Let's begin with the surface the binder covers. It belongs to an HTH merR-type domain-containing protein from Actinomycetes, and it is a mostly helical patch, where histidine rings and a few nonpolar side chains lie near positively charged arginine and lysine.

Here is the target: MKSSTLSVGEVAERFGLATHVLRHWESVGLLKPARAGDRRRYDDNDVYRIAIILRAKEAGLSLDGIREMFQKPREREAILKEHKRELERRIAAAQASLAIVDCALGCEHDDFTQCAHFREAVARAG

And here is our starting design, a minibinder of 64 residues: SEALINIAREYYEEAKEEGDAEKFRKNQIDVLEYMRKQGLSEEARQEVIEEGRELMKELMKALQ

Every structure and binding outcome you will meet is a computed prediction, and none is measured in an experiment. We compare each candidate with the best design so far, which I call the template.

We start with Glu10Asp, in the binder's first helix, and predicted binding is weaker. Aspartate keeps the negative charge on a side chain one carbon shorter. Neither design can be placed reliably on the target, so contacts cannot explain the difference. We keep Glu10.

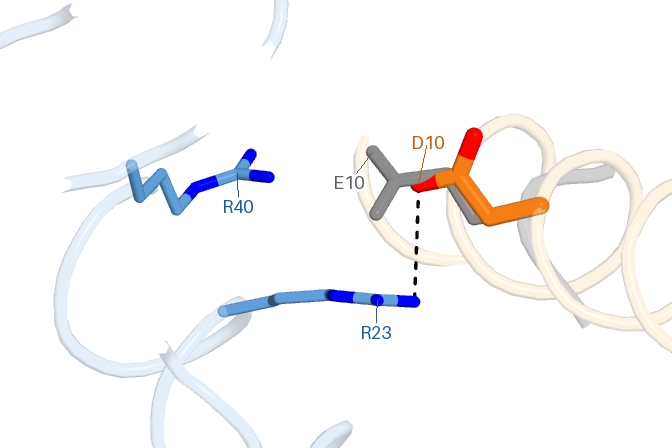
Glu10Asp near target Arg23 and Arg40, with the old side chain gray, the new one orange and target residues blue. Here and below, any dashes link polar atoms that lie close in one sampled model; the discussion ignores those that don't recur across predictions.

Now take Val31Leu, in the binder's second helix. Predicted affinity increases sharply. With valine, the binder's placement is uncertain; with leucine, it settles into a defined position, and Leu31 rests against the target's His20. Leucine reaches one carbon farther and generally suits a helix better than valine, and either property could help. This candidate becomes the template.

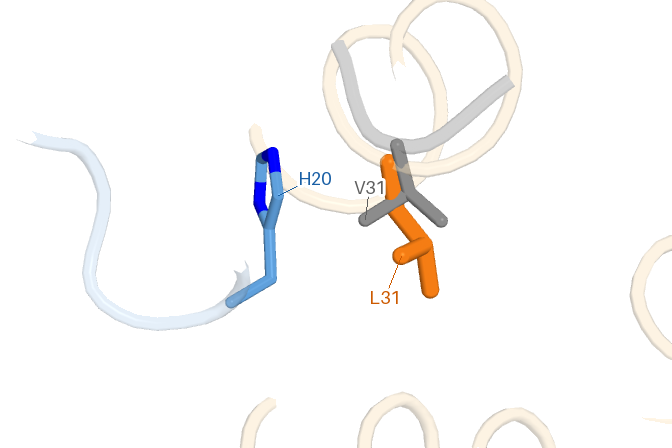
Val31Leu beside the target's His20.

The next candidate combines Ile7Thr with Leu31Phe, and its predicted binding is much weaker. In the template, Ile7 on the first helix lies against target His20, Arg23 and His24, while Leu31 meets His20. The candidate has no dependable placement. Threonine offers less nonpolar surface and phenylalanine may crowd the histidine, but we cannot separate those effects.

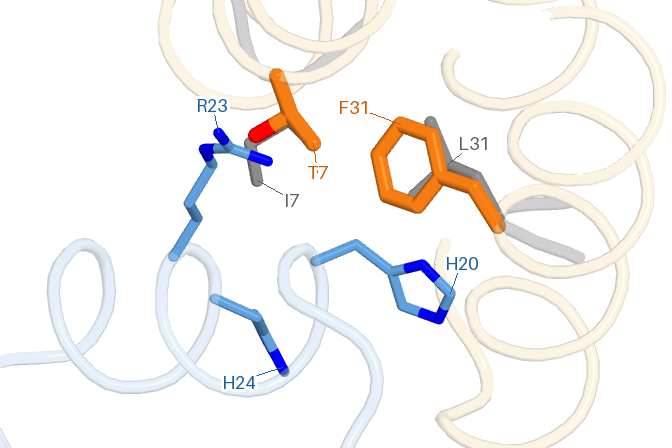
Ile7Thr and Leu31Phe with target His20, Arg23 and His24.

With Tyr11Ala and Tyr34Val together, predicted affinity decreases steeply. Consider what these binder tyrosines do. Tyr11, on the first helix, leans on target His20 and hydrogen-bonds to Thr19 and His20, including the histidine's backbone. Tyr34, on the second, covers target His20, Val21 and His24 and hydrogen-bonds to His24. Alanine and valine supply neither ring nor hydroxyl, which plausibly explains why the complex becomes uncertain.

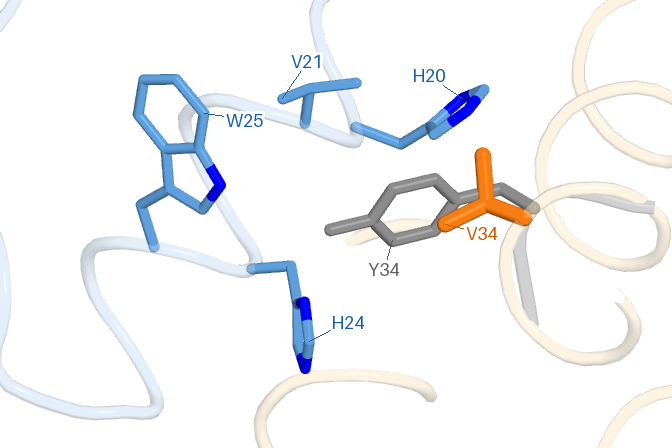
Tyr34Val, laid onto the template's pose, with target His20, Val21, His24 and Trp25.

At the same positions, Tyr11His and Tyr34Leu also make predicted binding far weaker, with no clear arrangement on the target. Histidine can hydrogen-bond but is shorter than tyrosine, and leucine offers bulk without a polar tip. My inference is that at least one of these sites needs tyrosine's combination of reach and hydrogen bonding.

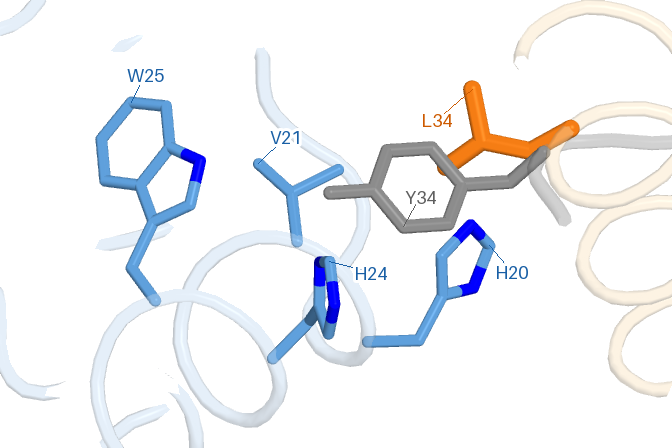
Tyr34Leu overlaid on the template's pose, among target His20, Val21, His24 and Trp25.

Next come Leu31Thr and Leu40Thr, for a large decrease in predicted affinity. The template's Leu31 sits against target His20, while Leu40, in the loop after the second helix, only grazes His24. With threonines, the placement is unreliable. Threonine is short and branched like the starting valine, so I suspect position 31, though the pairing leaves that open.

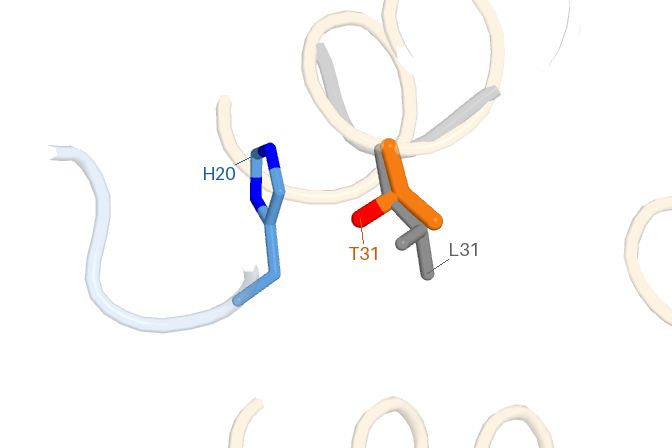
Leu31Thr set onto the template's pose, next to target His20.

Pair Ala3Glu with Tyr34Phe, and predicted binding is much weaker. Ala3, near the start of the binder's first helix, just brushes target Ser27, and glutamate adds size and charge there. Phenylalanine removes the hydroxyl that Tyr34 offers to target His24. Either replacement could be why this candidate finds no settled position.

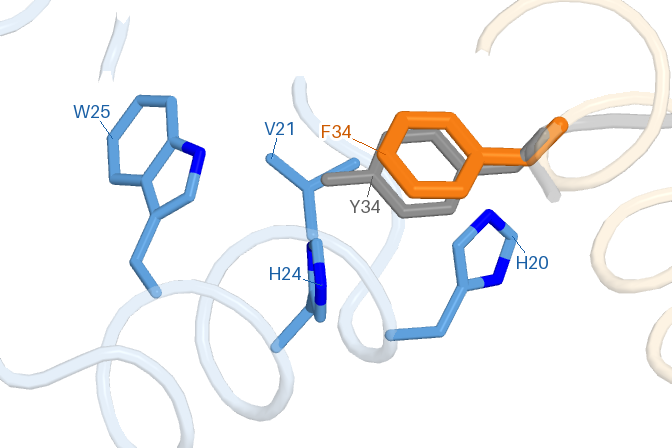
Tyr34Phe superimposed on the template's pose, with target His20, Val21, His24 and Trp25.

For Ile7Met with Asp30Pro, predicted affinity decreases greatly. Binder Asp30 has only a glancing contact with target His20, but it lies within the second helix, where proline would break the backbone hydrogen bonding. Methionine, meanwhile, changes the shape presented to target His20, Arg23 and His24. A disturbed helix is a reasonable guess, with no trustworthy complex to confirm it.

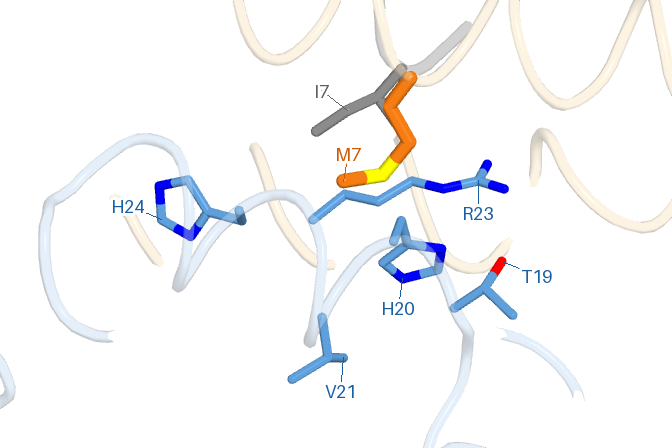
Ile7Met on the template's pose, with target Thr19, His20, Val21, Arg23 and His24.

Here is a single replacement, Ala3Ser, and predicted binding is essentially unchanged. Serine skims the target's Ser27 just as alanine does, and its hydroxyl gains no hydrogen bond across the interface. This looks like a peripheral position where either small side chain will do. The template keeps alanine.

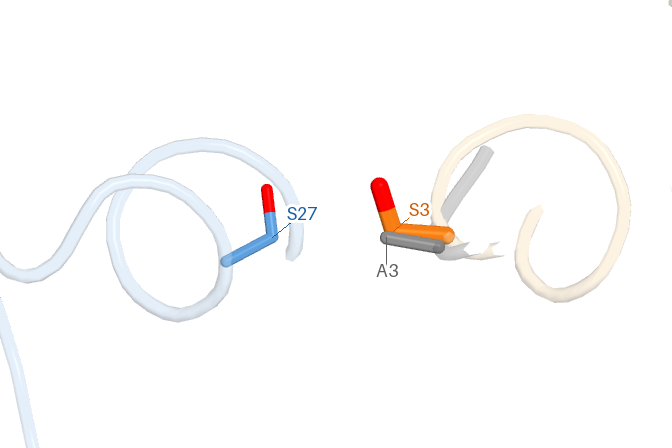
Ala3Ser beside the target's Ser27.

Now consider Ile7Tyr with Leu31Tyr. Predicted binding is far weaker. Both original side chains are aliphatic and both touch target His20, so this candidate brings bulky rings toward the same histidine from both helices. Crowding could explain why it no longer docks convincingly, although we cannot say which ring matters more.

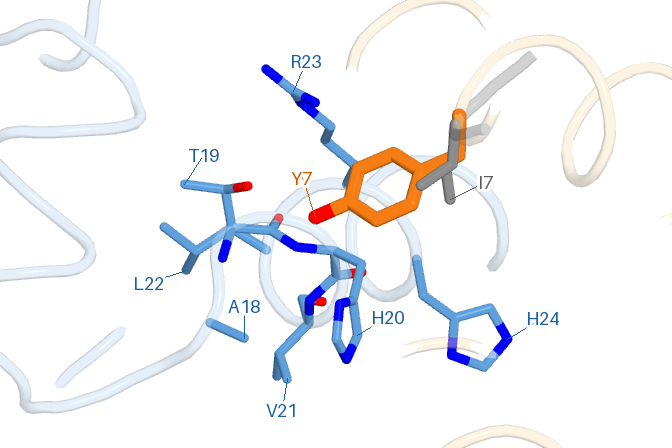
Ile7Tyr laid onto the template's pose, with target residues Ala18 through His24.

With Leu31Met and Leu40Phe, predicted affinity increases. Methionine keeps leucine's contact with target His20. In the binder's loop, where Leu40 only grazes target His24, Phe40 now lies firmly against it, and a broad aromatic ring is a natural partner for a flat histidine. The contacts point toward position 40, but this pair alone cannot assign the credit. Both replacements enter the template.

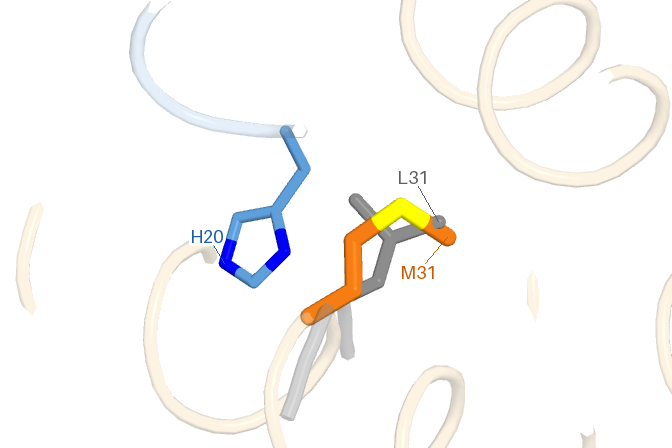
Leu31Met next to the target's His20.

Then Met31Leu restores the leucine, and predicted affinity stays about level. Either side chain rests on target His20. Elsewhere, binder Leu4 loses its contact with target His24, at no evident cost. Since this candidate retains Phe40 and does about as well without methionine, the preceding gain probably comes mainly from the phenylalanine. The template stays as it is, with Met31.

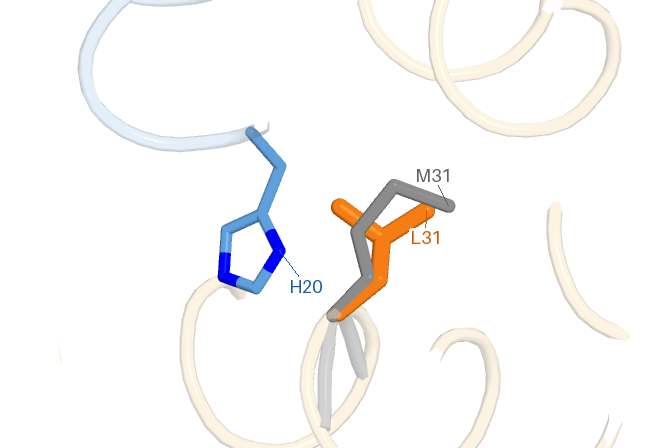
Met31Leu with the target's His20.

Our next pair is Glu10Lys and Met31Trp, and predicted binding becomes much weaker. In the template, Glu10 lies along target Arg23 and forms salt bridges with Arg23 and Arg40. Lysine would face those arginines with a like charge, while tryptophan may be too large for methionine's place beside target His20. Either could account for the loss of a defined complex.

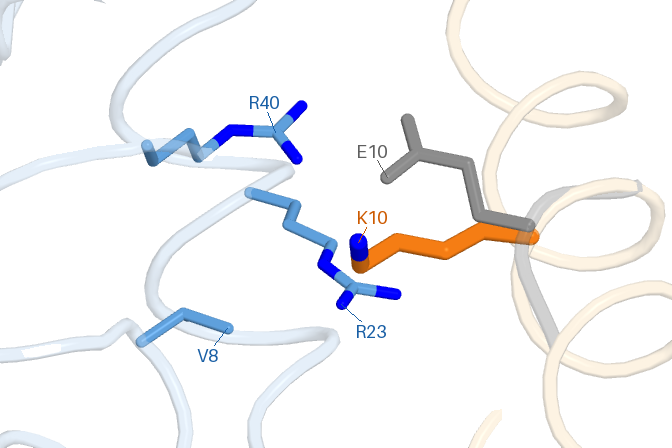
Glu10Lys overlaid on the template's pose, with target Val8, Arg23 and Arg40.

On its own, Glu14Lys brings a large decrease in predicted affinity. Binder Glu14 sits one helical turn beyond Glu10 and also forms a salt bridge with target Arg23. With lysine there, the binder's position becomes uncertain. This time the replacement is isolated, and the likely reason is that attraction to the arginine turns into repulsion.

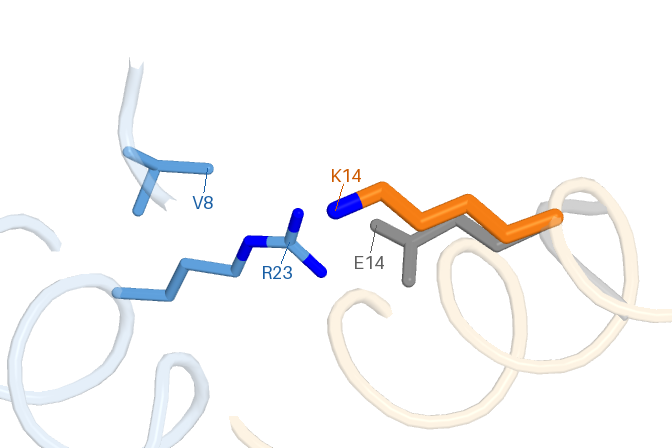
Glu14Lys set onto the template's pose, near target Val8 and Arg23.

Combine Ile7Lys with Glu17Gln, and predicted binding is far weaker. Lysine puts a positive charge where isoleucine nestles among target His20, Arg23 and His24. Farther along the binder's first helix, glutamine removes the charge that lets Glu17 form a salt bridge with target Arg39. Both seem unfavorable, and no reliable placement remains, but their shares are unknown.

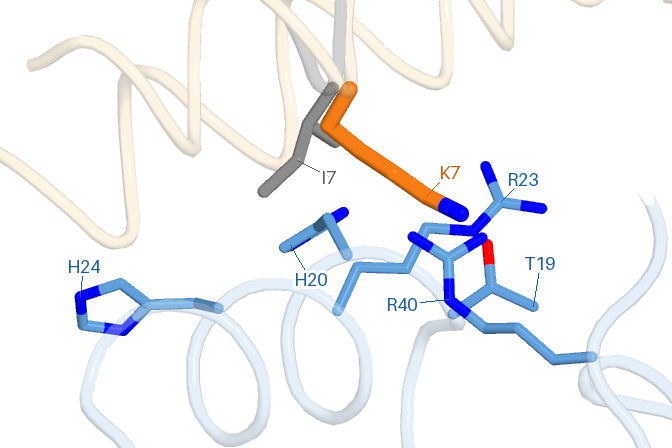
Ile7Lys on the template's pose, with target Thr19, His20, Arg23, His24 and Arg40.

What about Glu10Gln alone? Predicted affinity decreases sharply. Glutamine is nearly the size of glutamate and can still hydrogen-bond, but it cannot form the salt bridges to target Arg23 and Arg40, and the complex loses its definition. I infer that the negative charge itself matters here. The weaker prediction for aspartate, in the starting design, suggests that length matters too.

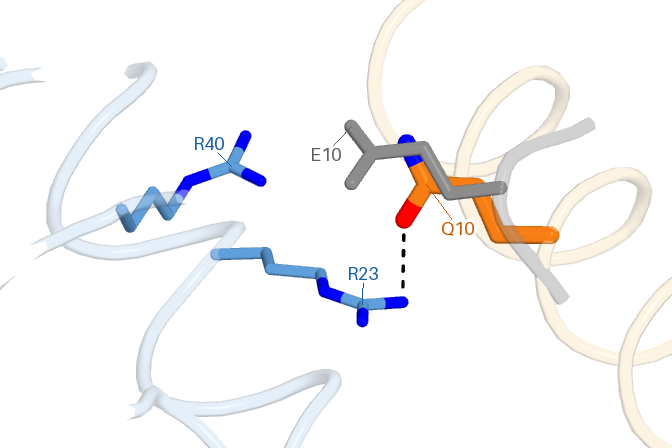
Glu10Gln beside target Arg23 and Arg40.

We turn to Tyr34Phe by itself, and predicted binding is much weaker. The ring that covers target His20, Val21 and His24 is still available; only the hydroxyl is gone. Yet the binder can no longer be placed with confidence, which argues that the hydrogen bond to His24 is important. It also fits the earlier candidates carrying valine, leucine or phenylalanine here, all of which lack that group.

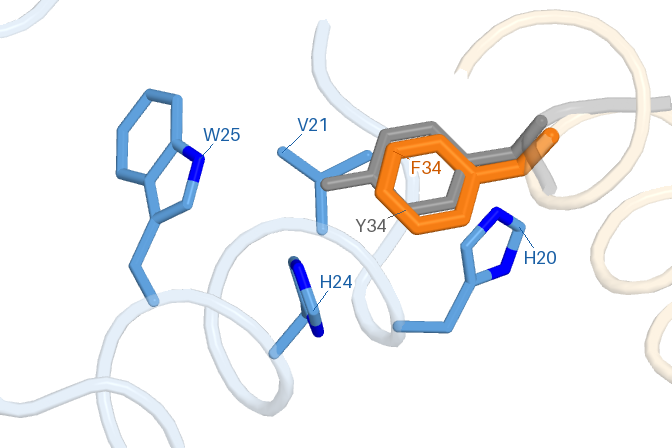
Tyr34Phe among target His20, Val21, His24 and Trp25.

Now take Leu4Met with Gln38Glu. Predicted binding is stronger. On the first helix, methionine maintains leucine's contact with target His24. At the end of the second, Gln38 makes only faint contact with target Lys57 and Leu63, whereas Glu38 forms a salt bridge with Lys57. That charge pair is an appealing explanation, though no candidate separates it from the methionine. Both replacements are carried forward.

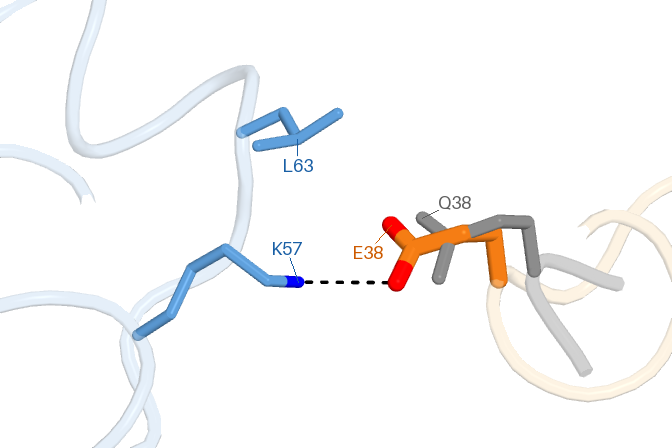
Gln38Glu with target Lys57 and Leu63.

That candidate is the best of the series. It differs from the start by Leu4Met, Val31Met, Gln38Glu and Leu40Phe, its interface is confidently modelled, and its predicted binding is far stronger.

Here is its sequence: SEAMINIAREYYEEAKEEGDAEKFRKNQIDMLEYMRKEGFSEEARQEVIEEGRELMKELMKALQ

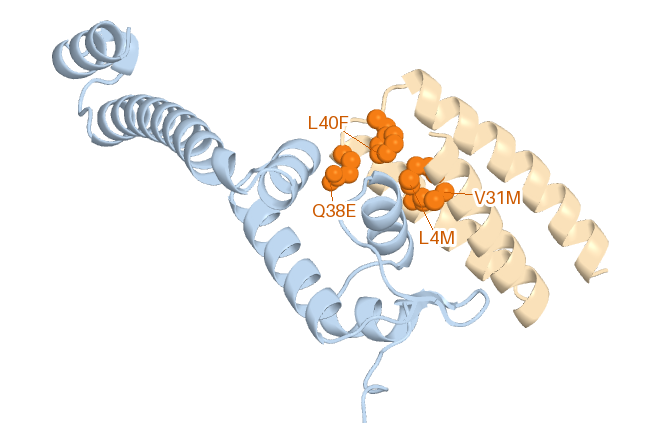
The whole final complex, with the target pale blue, the binder pale orange and side chains that differ from the start as orange spheres.

So what does this target want from a binder? The predictions favor close cover for its His20 and His24. On the binder, that means isoleucine at position 7, leucine or methionine at 31 against His20, and phenylalanine at 40 against His24, which Met4 also touches. They favor tyrosines at 11 and 34, combining ring contact with hydrogen bonds, and the evidence is most direct for the hydroxyl of Tyr34.

Around that center, the predictions favor glutamates: binder position 10 facing target Arg23 and Arg40, position 14 facing Arg23 and, less certainly, position 38 facing Lys57. Position 3 accepts alanine or serine.

They disfavor neutralizing or shortening Glu10, reversing the charge of Glu14, removing the hydroxyl of Tyr34, and using valine at 31. From paired replacements only, they also caution against aromatic rings or threonine at 31, substitutes for Ile7 or Tyr11, and proline within the second helix.